# Antibody Fv variants against a Eubacteriales DUF4258 domain-containing protein

Target sequence: MGTYVANPNIKVDWTQYAEHAAERMQQRGMTQEMVNNIVKNGKVLSQNNGNKFAYITQEGVAIVSKEGKLITAWSSEDFDSSILEIISKLFGK

Starting Fv, numbered sequentially along each chain: VH: QVQLKQSGPGLVQPSQSLSITCTVSGFSLTSVYAHWVRQSPGKGLEWLGVIELAGYTYYNTPFTSRLSINKDNSKSQVFFKMNSLQSNDTAIYYCARTNTPGNKELDYWGQGTLVTVSA VL: DILLTQSPVILSVSPGERVSFSCRASQSVSNVLHWYQQRTNGSPRLLIKYATQSVSGIPSRFSGSGSGTDFTLSINSVESEDIADYYCQQSANYPRTFGAGTKLELK

Modelled complex:
């Protein structure tokens, strides 16, 4: 899943947003504002040797590359048991 | 006991606004998505929109310009407002919830609010 | 938008018979399809979630099957209290969509 790190202060670059990621976000009912807030407020796990970061809140999760490209995002209704376990460890639940 | 109670029926004149309050009990609005659905003879059950945990909203495309959903977690209330009603907006309007995380079914529904738009 | 097509429009059966309701999606919804019952003057009531999963408080005579685009709700022995409209609904994508419903009536 990754290693806990301090927030790297990466801003999502919405100009690099992949077409398939845009479609999936719309289908999941997610907006840029939601993702920006997840990235701002989330606890962060470093992945792929620091090439991408998982930003985790109880409301949603976003995976962002070190360059600021949104790779994927989930809202609370889409959480599976794996994500719920991580949330329990990070938020004491 | 999970309950969603809606404000009473309404008679609305054309071009006016509709407001419905859904008051919930037996759960916290911080743990659910709240949805609005209407039911009419012409279009059946039609999903209108949702307010998510942190207060973000998503509306069905035909309603984006005239629908507003808000909530007050401390008062256990969800607010539905739709502007510019016409006769084809006559319907029973429902609030319903999904009990997140990880659930997408509409497991509990309000009793419905009949809204009649006069001709 | 994902179109859900329910068939038939009306089912007329005798008490004790087995009945099946069909719902077909215009594209895959995986298993994220739910079934609701609505009695006259009532609100929709969740019967089956995620295509096949039972719901607490729902009689065991109700069951669901299918995945992808083709789904079935079944009542293995119809009772008079089952007179109602039945709807499928997908939650795979926004916007959420419903089928037009199937009315169950007794002969």
């Amino acid at each position: 899943m990754g290693t806990y790190v301090a927030n790297p202060n990466i801003k999502v670059d919405w100009t690099q947003y992949a077409e398939h990621a845009a479609e999936r976000m719309q289908q999941r009912g997610m907006t840029q504002e939601m993702v920006n807030n997840i990235v701002k407020n989330g606890k962060v796990l470093s992945q792929n040797n620091g090439n991408k970061f998982a930003y985790i809140t109880q409301e949603g999760v976003a995976i962002v590359s070190k360059e600021g490209k949104l790779i994927t995002a989930w809202s609370s209704e889409d959480f599976d048991s794996s994500i719920l376990e991580i949330i329990s460890k990070l938020f004491g639940k | 006991q999970v309950q969603l109670k809606q404000s009473g029926p309404g008679l609305v004149q054309p071009s006016q606004s509709l407001s419905i309050t859904c008051t919930v009990s037996g759960f916290s609005l911080t743990s659910v998505y709240a949805h609005w659905v209407r039911q009419s003879p012409g279009k059946g059950l039609e999903w209108l929109g949702v307010i998510e945990l942190a207060g973000y909203t998503y509306y069905n495309t035909p309603f984006t310009s005239r629908l507003s959903i808000n909530k007050d977690n401390s008062k256990s209330q969800v607010f539905f407002k739709m502007n510019s009603l016409q006769s084809n907006d006559t319907a029973i309007y429902y609030c319903a919830r999904t009990n997140t995380p990880g659930n997408k079914e509409l497991d509990y529904w309000g009793q419905g609010t009949l809204v009649t738009v006069s001709a | 938008d994902i179109l859900l097509t329910q068939s038939p429009v009306i089912l007329s059966v005798s008490p004790g018979e087995r009945v099946s309701f069909s719902c077909r999606a215009s594209q895959s919804v995986s298993n994220v399809l739910h079934w609701y019952q609505q009695r006259t003057n009532g609100s929709p009531r969740l019967l089956i979630k995620y295509a096949t999963q039972s719901v607490s408080g729902i009689p065991s005579r109700f069951s669901g099957s299918g995945s992808g685009t083709d789904f079935t709700l079944s009542i293995n022995s119809v009772e008079s209290e089952d007179i109602a409209d039945y709807y499928c609904q997908q939650s795979a994508n926004y916007p959420r969509t419903f089928g037009a419903g199937t009315k169950l009536e007794l002969k």

All structures and outcomes here were computed from models of the interface, not measured.

## Contacts across CDR-H2, CDR-H3 and CDR-L3

The first variant was VH Tyr58Asp + VL Asn93Ser. Tyr58, in CDR-H2, lay against target Gly29, and Asn93, in CDR-L3, against target Gln27. It was predicted to bind far worse than the parent sequence, the best design so far, and could not be placed reliably on the target. A new negative charge near an acidic surface may have hurt, but the swaps were not separated.

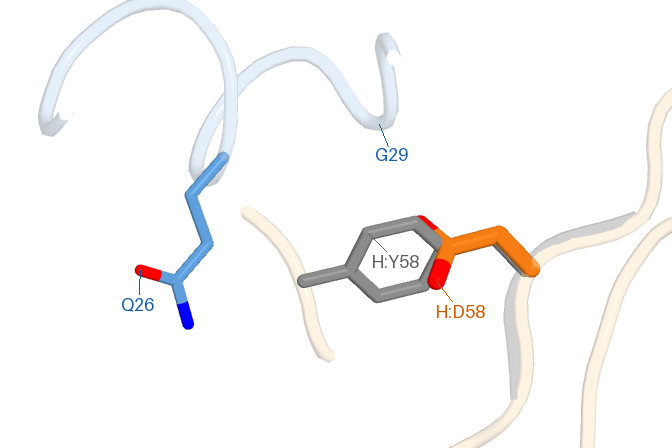
VH Tyr58Asp overlaid on the parent pose near target Gln26 and Gly29, with the old side chain gray, the new one orange and target residues blue. Here and below, any dashes link polar atoms that lie close in one sampled model; the text goes by what most predictions agree on, which may be fewer bonds.

VH Tyr56His + Lys104Gln changed two loops. Tyr56, in CDR-H2, covered target Glu33 and Met34 and hydrogen-bonded to Asn37, while Lys104, in CDR-H3, touched target Glu77 and formed a salt bridge with Asp78. Predicted binding was much worse, with no dependable pose. The smaller ring or the lost charge could have been responsible.

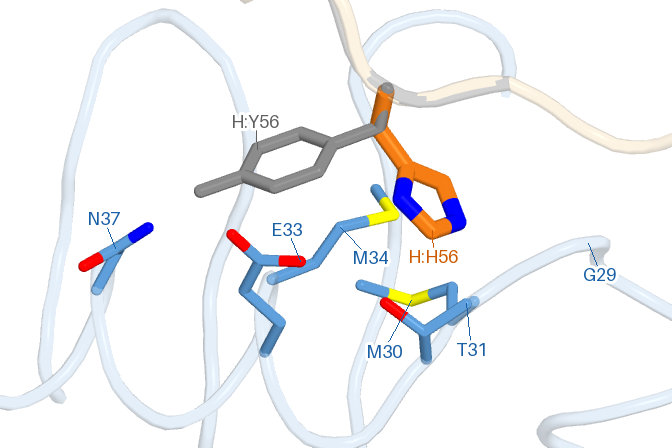
VH Tyr56His overlaid on the parent pose near target Glu33, Met34 and Asn37.

VH Gly102Tyr replaced a CDR-H3 glycine whose backbone hydrogen-bonded to that of target Ser76. This swap alone was predicted to bind far worse, and its placement was uncertain. Such a close backbone approach probably left no room for a ring.

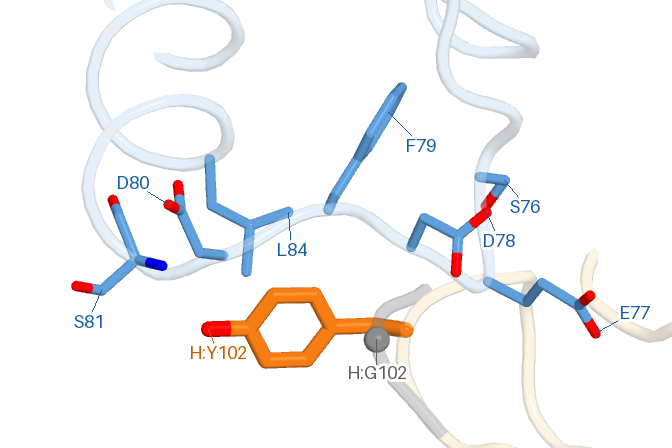
VH Gly102Tyr overlaid on the parent pose near target Ser76, Glu77 and Phe79.

In VH Tyr58Asn + VL Tyr94Ser, the tyrosine on target Gly29 changed along with one in CDR-L3. Tyr94 spanned target Gln27, Arg28, Gly29 and Glu77, hydrogen-bonding to Glu77 and, backbone to backbone, to Gln27. Modelled binding fell sharply, and no convincing complex emerged. Serine could hardly cover that span, making Tyr94Ser the likelier, though unproven, cause.

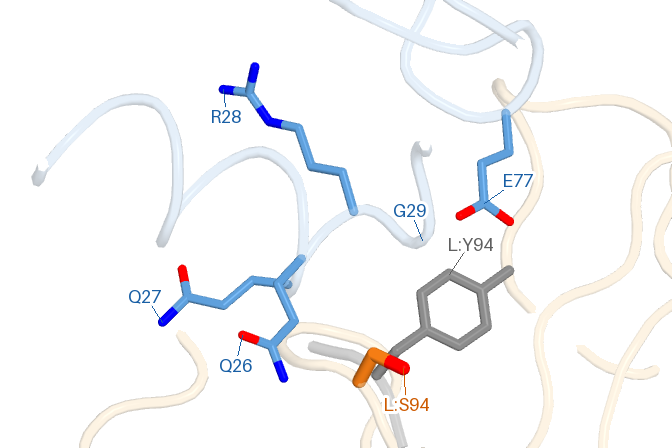
VL Tyr94Ser overlaid on the parent pose near target Gln27, Arg28, Gly29 and Glu77.

VH Pro101Asn + Gly102His altered the proline resting on target Phe79 and Leu84, plus the glycine bonded to Ser76. The pair was predicted to bind much worse, again without a trustworthy pose. Lost nonpolar packing and crowding by another ring at 102 were both plausible.

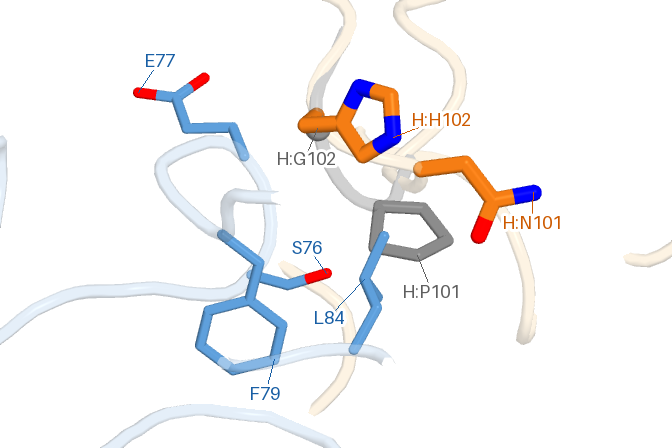
VH Pro101Asn + Gly102His overlaid on the parent pose near target Ser76, Phe79 and Leu84.

VH Tyr56Leu + Tyr58Asp removed the rings lying on the target's Glu33–Asn37 helix and Gly29. The prediction was far worse binding, with the orientation unresolved. Reduced aromatic coverage or the added acid might have explained it. None of these swaps was carried forward.

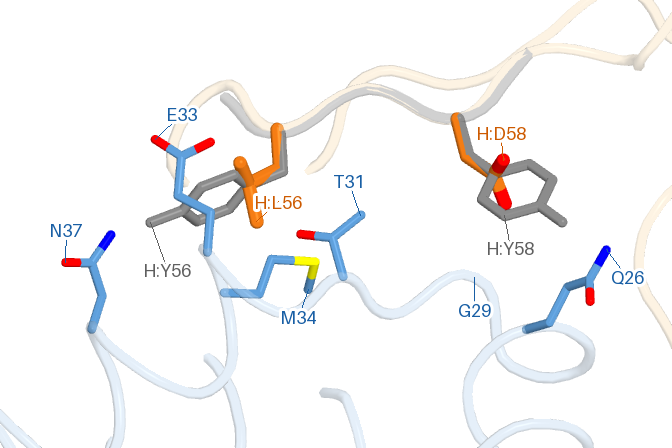
VH Tyr56Leu + Tyr58Asp overlaid on the parent pose near target Gly29, Glu33, Met34 and Asn37.

## VH 52 and the CDR-H1 and CDR-H3 loops

VH Glu52Arg reversed the charge of a CDR-H2 residue that packed against target Met34. It was predicted to bind far better and became the parent sequence. Arg52 kept that packing and hydrogen-bonded to the backbone of target Arg28 and Gly29. Elsewhere, VH Tyr33 gained a bond to the target Glu77 backbone, the VH Ala54 backbone bonded to target Glu59, and VH Tyr56 settled against target Asn37, although VH Leu53 lost its packing on Glu59. Arginine probably suited the site because it could donate hydrogen bonds to backbone carbonyls, as glutamate could not, and complemented the acidic surroundings.

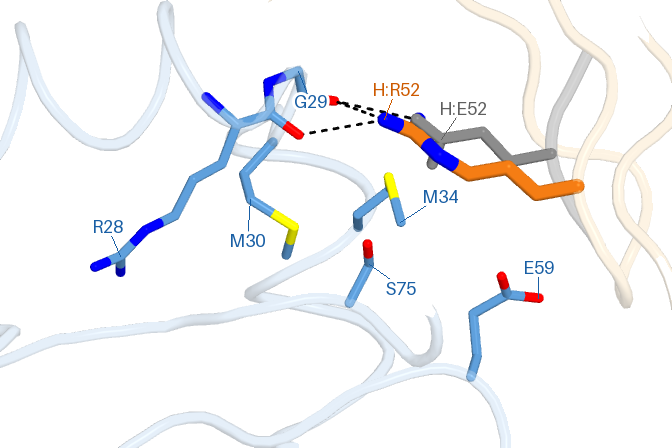
VH Glu52Arg with target Arg28, Gly29, Met34 and Glu59.

Next came VH Ala34Val + Asn103Thr. Ala34, in CDR-H1, had no persistent target contact, and Asn103, in CDR-H3, only grazed target Glu77. The variant was predicted to bind better, so both swaps joined Arg52 in the parent sequence. Val34 still made no lasting contact and Thr103 still just brushed Glu77, leaving the gain unexplained by their contacts and attributable only to the pair.

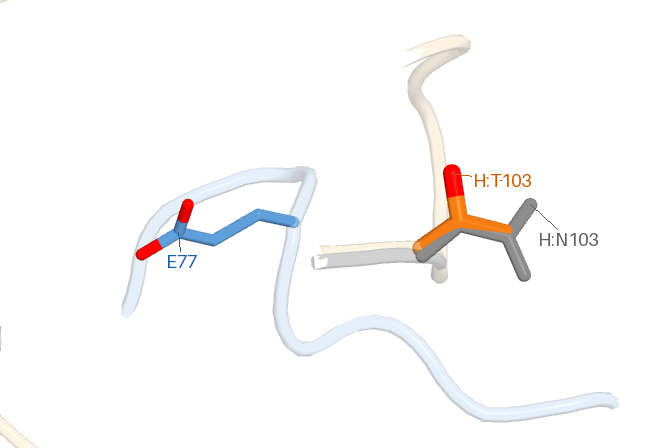
VH Asn103Thr beside target Glu77.

## The tyrosines at VH 33 and 58

VH Tyr33Arg replaced a CDR-H1 residue that now hydrogen-bonded to target Ser75, Ser76 and the backbone of Ser76 and Glu77, while packing on Glu77. Binding was predicted to be worse. Arg33 kept only the packing, and despite a new contact between VH Ala54 and target Glu59, VH Tyr56 and Thr100 lost theirs with target Glu59 and Ser76, respectively. Positive charge apparently could not replace well-placed hydrogen bonds.

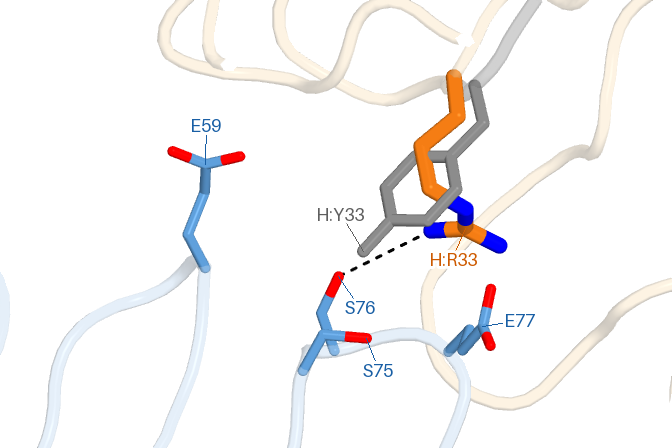
VH Tyr33Arg with target Ser75, Ser76 and Glu77.

VH Tyr33Ser put a small hydroxyl side chain in place of the same link to target Ser75–Glu77. It too was predicted to bind worse. Ser33, presumably too short, made no sustained contact, and a new bond from VH Tyr58 to the target Gln26 backbone did not compensate.

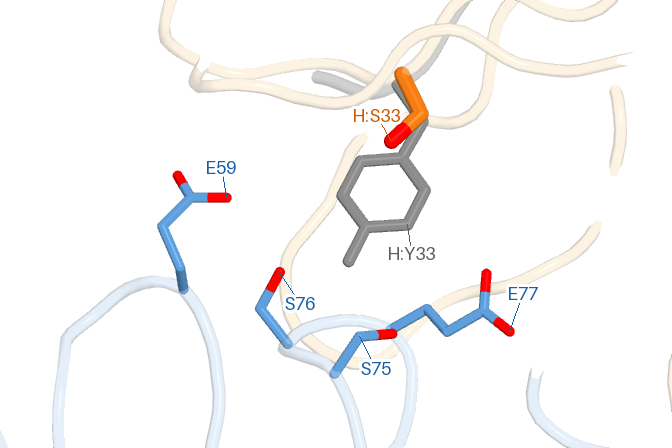
VH Tyr33Ser with target Ser75, Ser76 and Glu77.

VH Tyr58Asn, this time alone, replaced the ring on target Gly29. Predicted binding was about the same, and the parent sequence stayed. Asn58 packed on Gly29 and bonded to its backbone, and VH Arg52 reached target Ser75. These gains perhaps offset VH Tyr56 leaving target Asn37 and VH Tyr33 losing its bond to the target Ser76 backbone. The ring at 58 seemed dispensable, at least with Arg52 present.

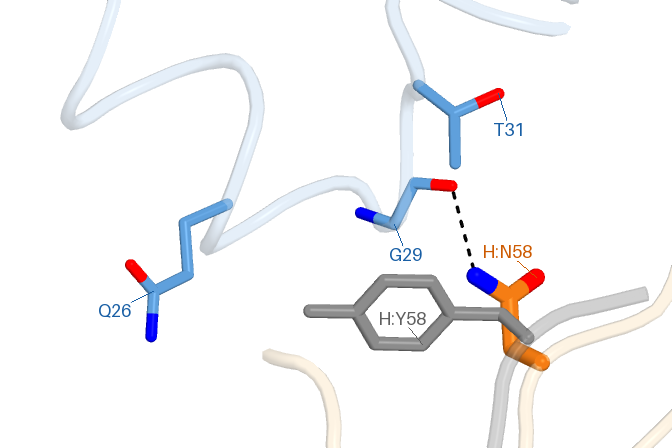
VH Tyr58Asn with target Gln26, Gly29 and Thr31.

VH Tyr33His offered a smaller ring in place of the one bonded to target Ser75–Glu77. It made little difference to predicted binding and was not adopted. His33 retained only a hydrogen bond to Ser76. Since arginine and serine had both lost that bond, a polar ring reaching Ser76 may have been sufficient.

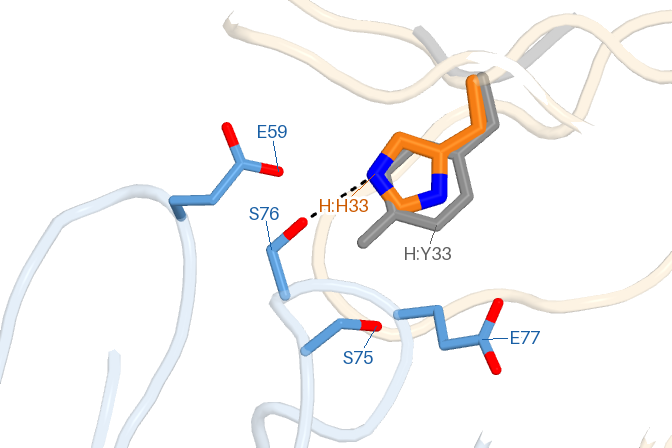
VH Tyr33His with target Ser75, Ser76 and Glu77.

## CDR-H2 and its partner loops

VH Arg52Lys + Gly102Ser changed the arginine that held the target Arg28–Gly29 backbone and touched Met34, along with the glycine bonded to Ser76. The combination was predicted to bind worse. Lys52 kept Gly29 and Met34 but lost Arg28, whereas Ser102 preserved the Ser76 bond and added one to the target Phe79 backbone. VH Tyr58 gained a bond to the target Gln26 backbone, and VH Tyr33 lost its bond to that of Glu77. Lysine's single amino group may have bridged less well than guanidinium, though a cost from serine could not be excluded.

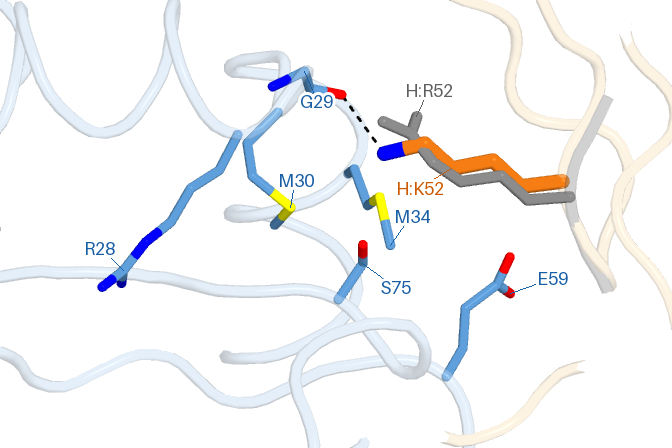
VH Arg52Lys with target Arg28, Gly29 and Met34.

VH Leu53Lys + VL Ala92Gln involved marginal contacts: Leu53 skimmed target Gln58, Glu59 and Ser76, and Ala92, in CDR-L3, skimmed target Gln27. Predicted binding was essentially unchanged, so neither was kept. Lys53 bonded to Ser76 and the Gln58 backbone, while Gln92 remained peripheral. The new bonds may have been cancelled by VH Tyr33 losing its bond to the target Glu77 backbone and VH Thr100 its packing on Ser76.

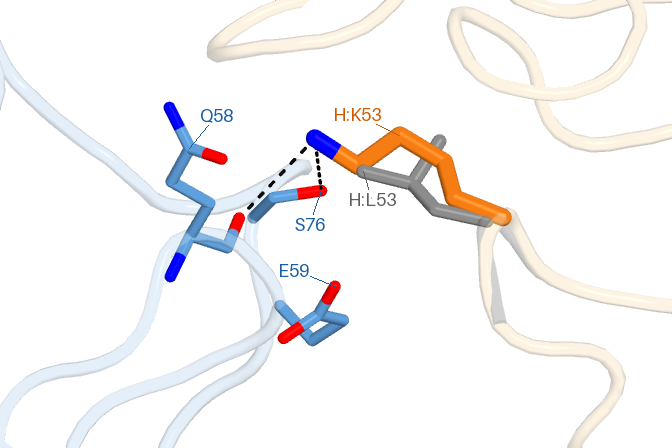
VH Leu53Lys with target Gln58, Glu59 and Ser76.

VH Arg52Leu + Tyr56Trp replaced the arginine on target Arg28, Gly29 and Met34, and the tyrosine that packed on target Glu33, Met34, Asn37 and Glu59 and bonded to Asn37. This variant was predicted to bind far worse. Leu52 touched Met34 and Glu59 but made no hydrogen bonds, and Trp56 stayed on the helix without the Asn37 bond or Glu59 contact. Losing arginine's backbone bonds would fit the other results at 52, but tryptophan may have contributed.

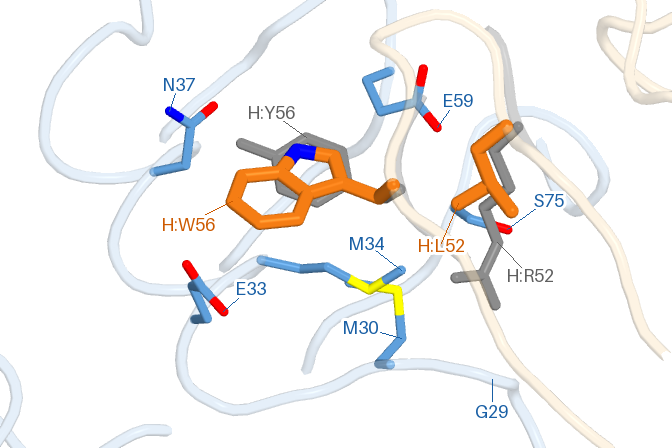
VH Arg52Leu + Tyr56Trp with target Gly29, Met34, Asn37 and Glu59.

## The whole interface

The best design carried VH Ala34Val + Glu52Arg + Asn103Thr. It had a confidently modelled interface and was predicted to bind far better than the starting Fv.

Final sequence: VH: QVQLKQSGPGLVQPSQSLSITCTVSGFSLTSVYVHWVRQSPGKGLEWLGVIRLAGYTYYNTPFTSRLSINKDNSKSQVFFKMNSLQSNDTAIYYCARTNTPGTKELDYWGQGTLVTVSA VL: DILLTQSPVILSVSPGERVSFSCRASQSVSNVLHWYQQRTNGSPRLLIKYATQSVSGIPSRFSGSGSGTDFTLSINSVESEDIADYYCQQSANYPRTFGAGTKLELK

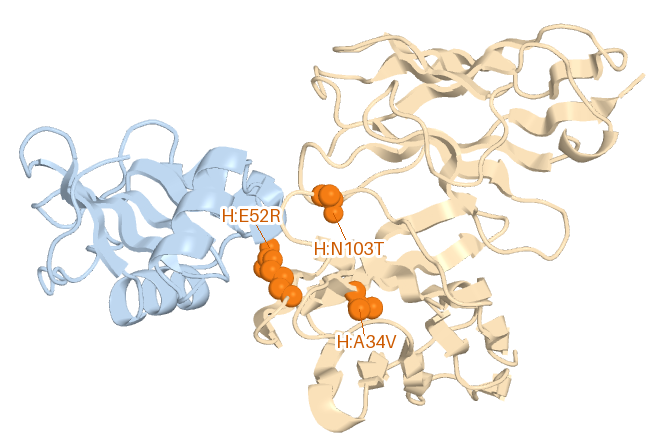
The final complex, with the target pale blue, the Fv pale orange and side chains differing from the start as orange spheres.

The predictions favored arginine at VH 52, bonding to the target Arg28–Gly29 backbone, and a polar ring, tyrosine or histidine, at VH 33 reaching target Ser76. VH Val34 and Thr103 were favored as a pair. Glycine suited VH 102, against the target Ser76 backbone.

On the weaker evidence of contacts and paired swaps, they also favored keeping VH Tyr56 on the target's Glu33–Asn37 helix, VL Tyr94 across target Gln27–Gly29 and Glu77, and VH Pro101 against target Leu84. VH Lys104 and the untested VL Arg96 supplied salt bridges to target Asp78 and Glu77, respectively. There was latitude for asparagine at VH 58 and for VH Lys53 with VL Gln92.

The predictions argued against glutamate at VH 52, arginine or serine at VH 33 and a bulky ring at VH 102, and less conclusively against lysine or leucine at VH 52 and aspartate at VH 58.